The target is a bacterial archease domain-containing protein, and the binder is a nanobody (VHH). The site spans helices, strands and loops, and it mixes hydrophobic side chains with acidic ones and with backbone groups open to hydrogen bonding.

Target sequence: MINENNYFDHDADIGIIGYGKSLEDSFEEAAEATFALMGDLSKVTPKESVSFEFEESDVELAFITWLNLLIAKAQANYLILASFKIKRMNNHWYGEGQGEPWRDEIERGIDVKGATLTMLSVKQTNGQWRSQCVVDV

Starting nanobody: QLQLVESGGGLVQAGGSLRLSCTASGSTFFAGWFRQGPGKEREFVARIWSGLGLTYYADSVKGRFTISRDNAKNTLYLQMNSLKSEDTAVYYCAAAYFRGGGLHWVWGKGTRVTVSS

Backbone model:
């Protein structure tokens, strides 16, 4: 569930935070927080998907790669994504986003150009994962 | 559903001032002003964050425009000073708010500002 705690101010840009009981859940919530900036996800009917895989041993770099692949593929296909799934198998990652082509009934927000290394952190504390970075808007 | 109503647009001479208002039917998390000039894409003007109340402005309006908020009235303001002909546009209020575990966006219908030379 997305709320005020999924965001923080950073100068001209916006910080996003995903929480979860697993590493993957935190990445998925961070993707939701990111795409919620671009449009009203409650209006999105998941009909189409984008999928990808990548190799990365550093979980912080994997987080950035995850968000940036979603953003790039959504933009390239003129999609707004609202449902997110990622799995880690050793150093191999399988990602998917589901959504639909933009339509007038989906209220637009602001553009997100990409996830950055600014304030990047992926940590577990007391069984809770927190994944965060600043996204360029 | 949250609703936004803009007011305060009009015709003004270059160098003049206008104050735009945007009244929301409830609390907002993120709120800002955008504008669309003739034959142009919609562009960001100013925003204010619900947390610390931090503000940010497009370079083209810095020092001339001031965004502010009256939380008791759920009203967002844009004070526009030293207006230029290139500020001519329809000005839109936009806001995001939380409901049912999600972030929702709403846009006002816009208010026209015309700056004459």

Numbering runs sequentially along each chain and follows no antibody scheme. The site takes in the target's N-terminal region through I14, a stretch around A36 to S42, and the loop from E107 to I110.

Nothing here was measured in an experiment: all structures and binding effects are computational predictions. Each mutant is built from, and compared with, the best design so far, called the reference. At first this is the starting nanobody.

## Mutant 1: position 104

The replacement is H to K at position 104. In the reference, this histidine lies against the target's D40 and hydrogen-bonds to both D40 and S42.

Computed binding goes down, and the histidine stays. The lysine forms a salt bridge with D40 and still bonds to S42, while the binder's W105 gains contact with the target's I110. The packing against D40 is lost, however, which suggests that a flexible charged chain does not make up for the fit of the ring.

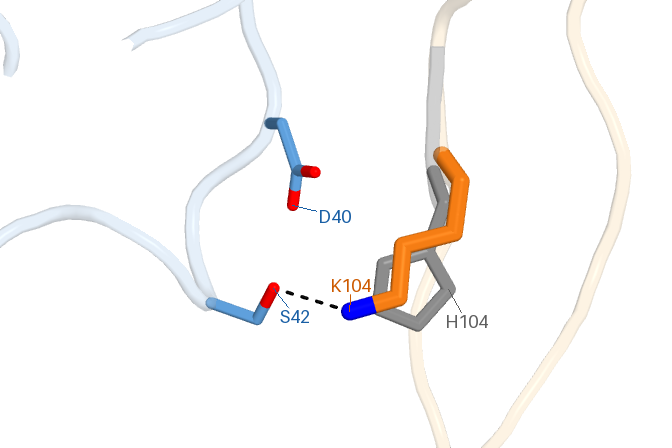
H to K at position 104 beside target D40 and S42, with the old side chain gray, the new one orange and target residues blue. Here and below, any dashes link polar atoms that lie close in one sampled model; some don't hold up in repeat predictions, and the text doesn't count them.

## Mutant 2: position 54

The binder's L54 rests against the target's D9. This mutant changes L to S at position 54.

The modelled interface improves, and S54 becomes part of the reference. Serine hydrogen-bonds to D9, although elsewhere the binder's W107 stops packing against the target's R108. A carboxylate is probably better served by a hydroxyl partner than by a hydrocarbon that only screens it from water.

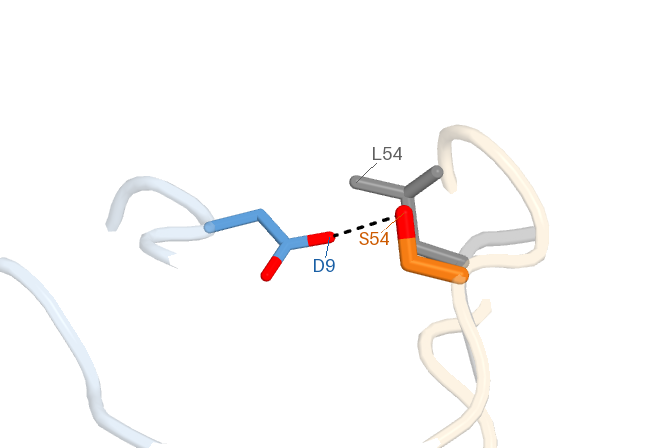
L to S at position 54, shown with target D9.

## Mutant 3: position 105

Here the replacement is W to R at position 105. The tryptophan hydrogen-bonds to the backbone of the target's A36 and contacts L37, G39, R108 and G109, bridging two segments of the site.

This mutant is strongly disfavored by the calculation. No reliable binding geometry emerges, so the arginine's contacts cannot be described. Arginine can donate hydrogen bonds, but it presumably cannot stand in for the broad, largely nonpolar indole ring.

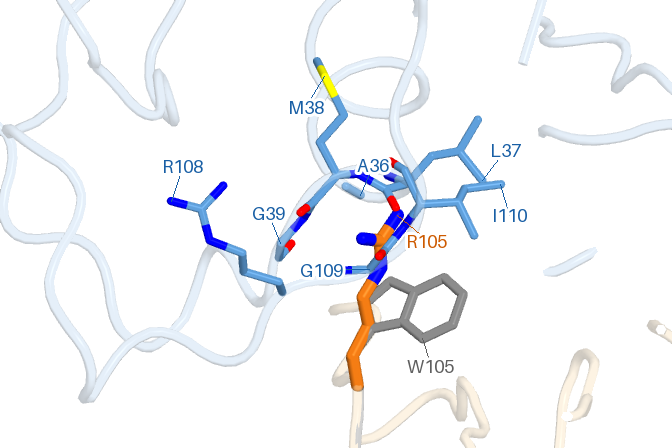
W to R at position 105, laid onto the reference pose, with target A36 to G39 and R108 to I110.

## Mutant 4: position 49

The binder's W49 covers Y7, F8, D9 and I14 on the target's strands. The replacement is W to Y at position 49.

The mutant underperforms in silico and is set aside. Of those partners, tyrosine keeps only D9, and renewed packing between the binder's W107 and the target's R108 does not compensate. The smaller ring seems unable to span the hydrophobic surface that tryptophan reaches.

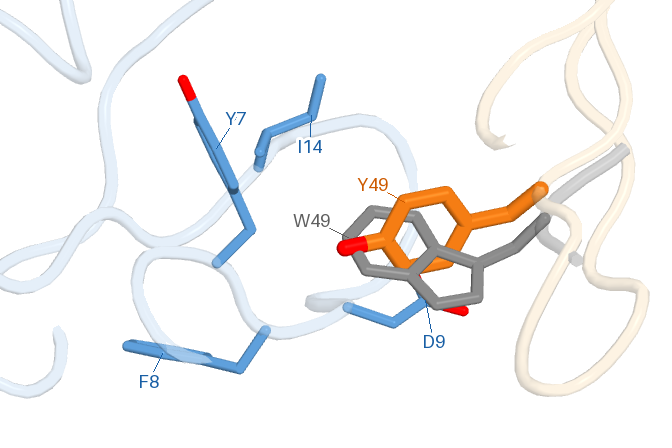
W to Y at position 49, with target Y7, F8, D9 and I14.

## Mutant 5: position 105

This mutant carries W to N at position 105, exchanging the ring that bonds to the target's A36 backbone and lies between L37 and G109.

Computed binding falls sharply, and the nanobody cannot be placed with confidence. Asparagine offers an NH donor, as tryptophan does, but is probably too short and polar to fill the same space.

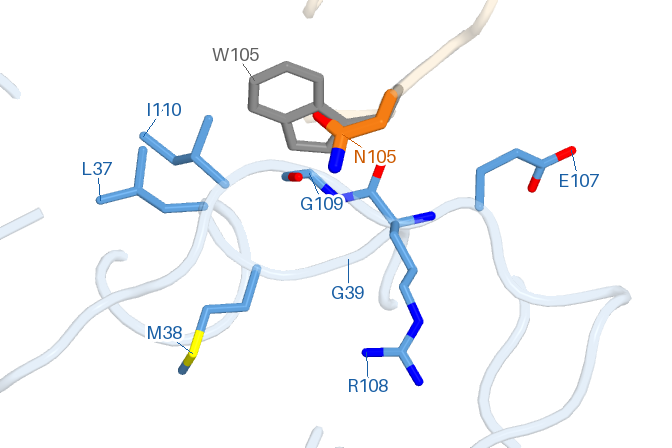
W to N at position 105, superimposed on the reference pose, with target L37 to G39 and E107 to I110.

## Mutant 6: position 105

With W to L at position 105, an aliphatic side chain replaces the indole that touches the target's L37, G39, R108 and G109.

The replacement is predicted to be very harmful, and the binding mode is left uncertain. Hydrophobicity alone appears insufficient here, since leucine has neither a flat face nor a donor for the target's A36 backbone.

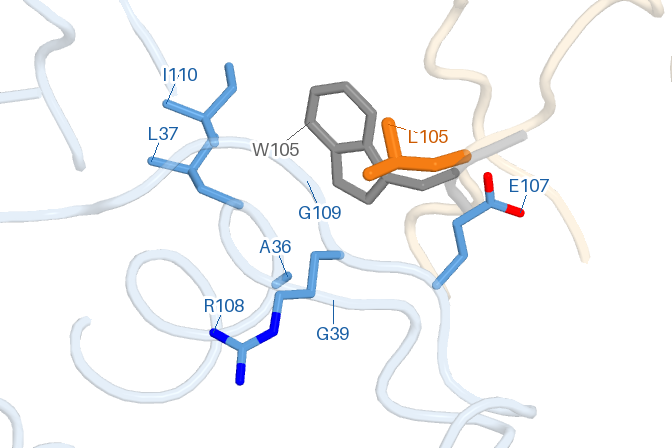
W to L at position 105, with target A36, L37, G39 and E107 to I110.

## Mutant 7: position 105

The replacement W to A at position 105 puts a methyl group where the reference's ring links the target's A36 to G39 stretch with R108 and G109.

The mutant underperforms by a wide margin in silico, with no dependable model of the complex. Because alanine adds almost no chemistry of its own, the likely cause is simply the missing ring.

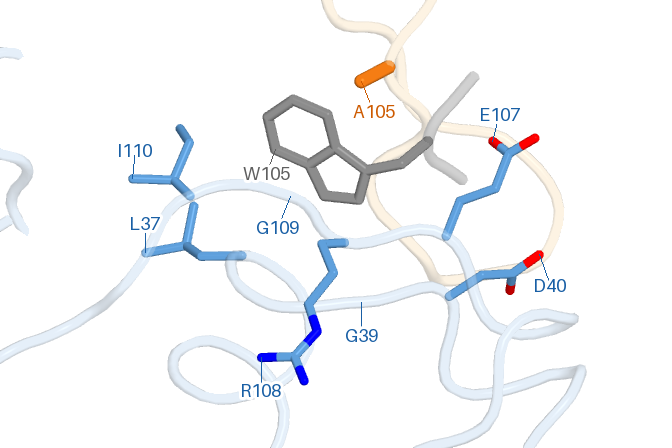
W to A at position 105, with target L37, G39, D40 and E107 to I110.

## Mutant 8: position 105

Next comes W to Y at position 105. The tryptophan supplies aromatic packing and a hydrogen bond to the target's A36, and tyrosine is likewise an aromatic donor.

The modelled interface deteriorates markedly, so the reference keeps W105. Tyrosine bonds to the backbones of the target's A36 and L37 and lies against G39, D40, E107 and G109, but gives up the packing on L37 and R108. The binder's W107 gains a hydrogen bond to target E107, while binder F30 loses target I14 and L37, and binder W49 loses target Y7. The added hydrogen bonds apparently count for less than the lost packing.

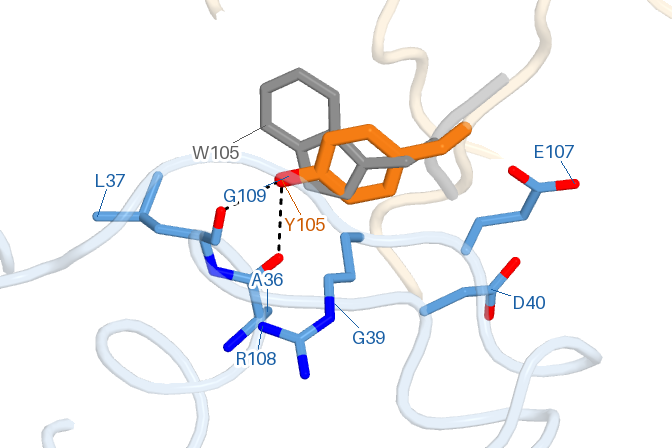
W to Y at position 105, with target A36, L37, G39, D40 and E107 to G109.

## Mutant 9: position 98

The binder's F98 sits against I2, N3, E4 and Y7 near the target's N-terminus. The replacement is F to A at position 98.

The calculation heavily disfavors it and yields no trustworthy placement of the nanobody. The phenyl ring, which is retained, probably anchors this end of the site across a surface that a methyl group cannot cover.

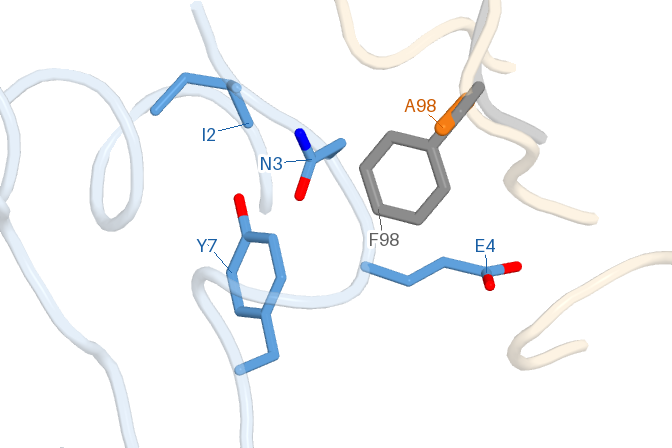
F to A at position 98, with target I2, N3, E4 and Y7.

## Mutant 10: position 103

This mutant changes L to N at position 103, where the leucine touches the target's helical residues A36 and L37.

Predicted binding drops steeply, and the complex is too uncertain for new contacts to be read. The two side chains are similar in size, so a polar amide facing a nonpolar patch is a plausible cause. L103 remains.

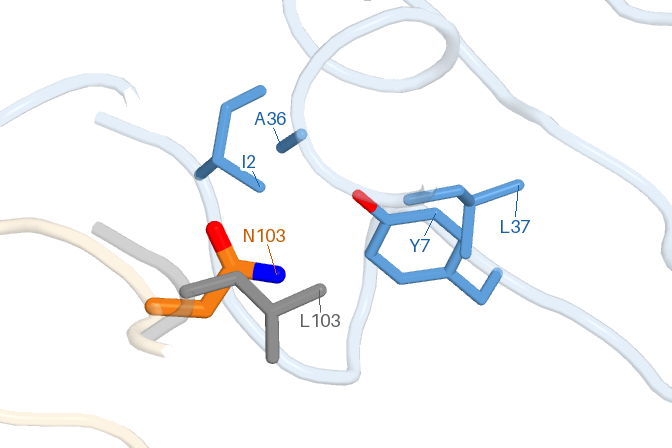
L to N at position 103, with target I2, Y7, A36 and L37.

## Mutant 11: position 102

The binder's G102 only grazes the target's I2. The replacement is G to F at position 102.

The mutant outperforms the reference in silico and takes its place, carrying S54 and F102. The new ring lies against the target's L41 and S42, while the binder's L103 loses contact with target L37. The gain likely comes from covering surface that glycine, with no side chain, cannot reach.

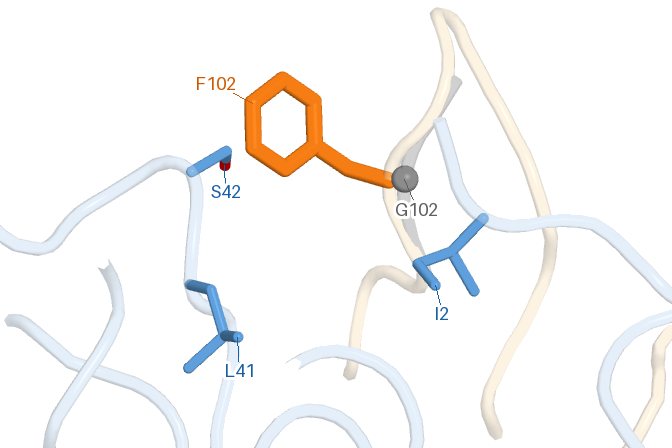
G to F at position 102, with target I2, L41 and S42.

## Mutant 12: position 103

In the new reference, the binder's L103 contacts the target's A36. This mutant has L to F at position 103.

The change is predicted to be severely harmful, and no convincing bound arrangement is found. The ring may be too bulky for the space. Together with the asparagine result, this suggests that both shape and nonpolar character matter, and leucine is kept.

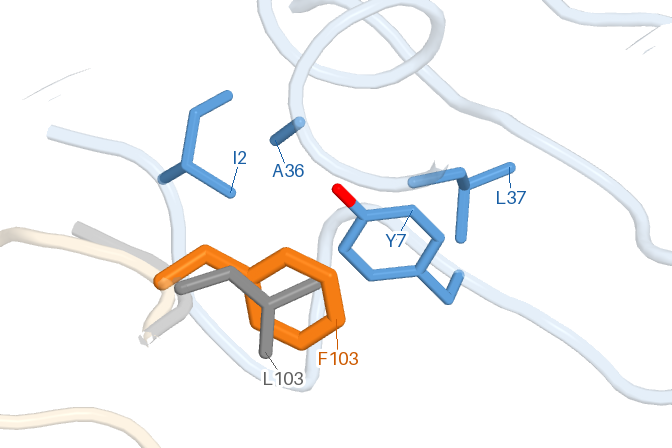
L to F at position 103, with target I2, Y7, A36 and L37.

## Mutant 13: position 99

The replacement is R to A at position 99. The arginine makes no consistent contact with the target.

Computed binding goes up, and A99 joins S54 and F102 in the reference. Alanine has no lasting target partner either, so the contacts do not explain the result. An indirect effect on the binder's loop shape or charge is possible.

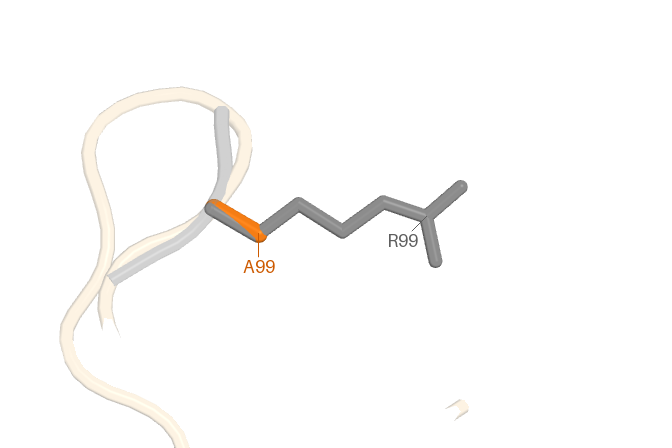
R to A at position 99, with no target residue near enough to be drawn.

## Mutant 14: position 105

Now W to Y at position 105 is made with F102 and A99 present. In this reference, the tryptophan bonds to the target's A36 backbone and contacts L37, G39, R108, G109 and I110.

The mutant is disfavored by the calculation, though by a smaller margin than mutant 8 against its own reference. Tyrosine makes the same contacts as it does there. The binder's L52 gains contact with target D9, and binder W107 loses its hydrogen bond to the target's R108 backbone. In both backgrounds tryptophan seems to fit the space between the target segments better, and it stays.

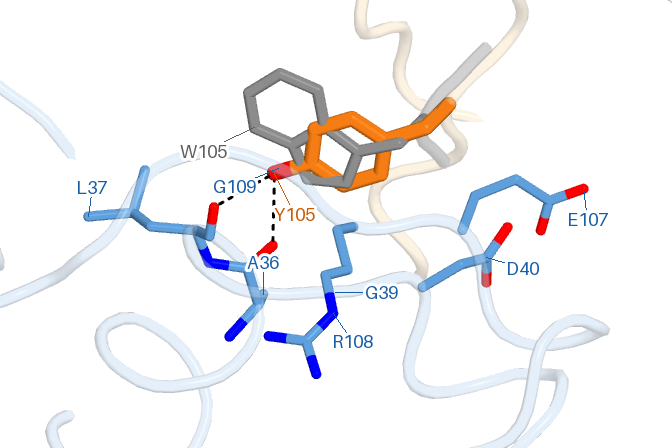
W to Y at position 105, shown with target A36, L37, G39, D40 and E107 to G109.

## Mutant 15: position 102

The binder's F102 rests on the target's L41 and S42. The replacement is F to I at position 102.

The modelled interface deteriorates greatly, and phenylalanine is retained. Isoleucine touches S42 but misses L41, and the binder's F30 trades the target's I110 for I14 and L37. A shorter, beta-branched side chain probably lacks the ring's reach and may also alter how the loop sits.

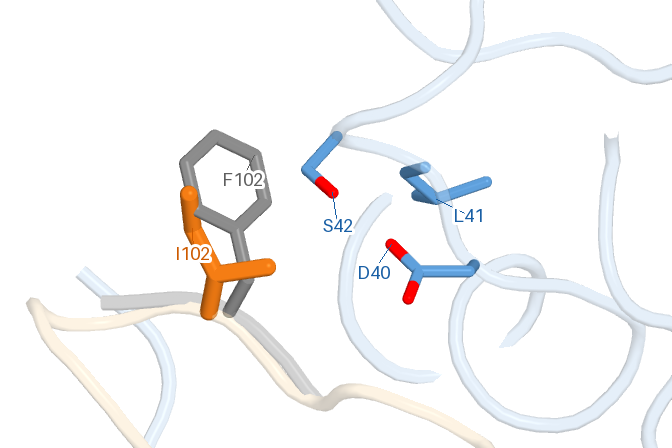
F to I at position 102, with target D40, L41 and S42.

## Mutant 16: position 104

This mutant carries H to Q at position 104. In the current reference, the histidine both hydrogen-bonds to the target's D40 and packs against it.

Computed binding goes far down, so H104 stays. Glutamine bonds to the target's S42 and no longer engages D40, while the binder's F34 gains contact with target I110. Lysine and glutamine both lose the packing on D40, which suggests that histidine suits this spot by combining a flat ring with a hydrogen bond.

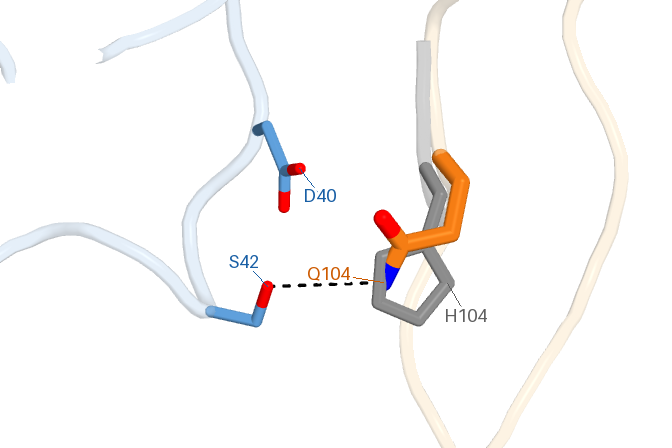
H to Q at position 104, with target D40 and S42.

## The best design

Mutant 13 ranks highest, combining L to S at position 54, R to A at position 99 and G to F at position 102. It far outperforms the starting nanobody in silico, although confidence in its predicted interface is moderate.

Its sequence: QLQLVESGGGLVQAGGSLRLSCTASGSTFFAGWFRQGPGKEREFVARIWSGLGSTYYADSVKGRFTISRDNAKNTLYLQMNSLKSEDTAVYYCAAAYFAGGFLHWVWGKGTRVTVSS

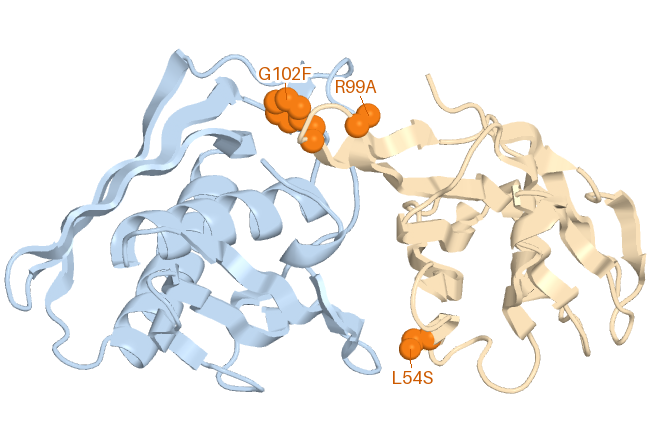
The whole final complex, with the target pale blue, the binder pale orange and side chains that differ from the start as orange spheres.

## What this target wants from a binder

The predictions favor an interface carried by closely fitted aromatic and nonpolar side chains. The binder's W105 bridges two target segments while bonding to backbone, and no alternative tried matches it. F98 covers the target's N-terminal residues, W49 spans its strands, and F102 reaches its L41. Binder position 103 favors a medium-sized aliphatic residue, leucine.

Beside the target's aspartates, the calculation prefers particular hydrogen-bonding partners: serine at binder position 54 for D9, and histidine at 104 for D40. At binder position 99 it prefers alanine to arginine, for reasons the contacts leave open.

The predictions argue against shrinking the aromatic anchors, putting an amide or a larger ring at position 103, and giving up close packing in exchange for a salt bridge or extra hydrogen bonds.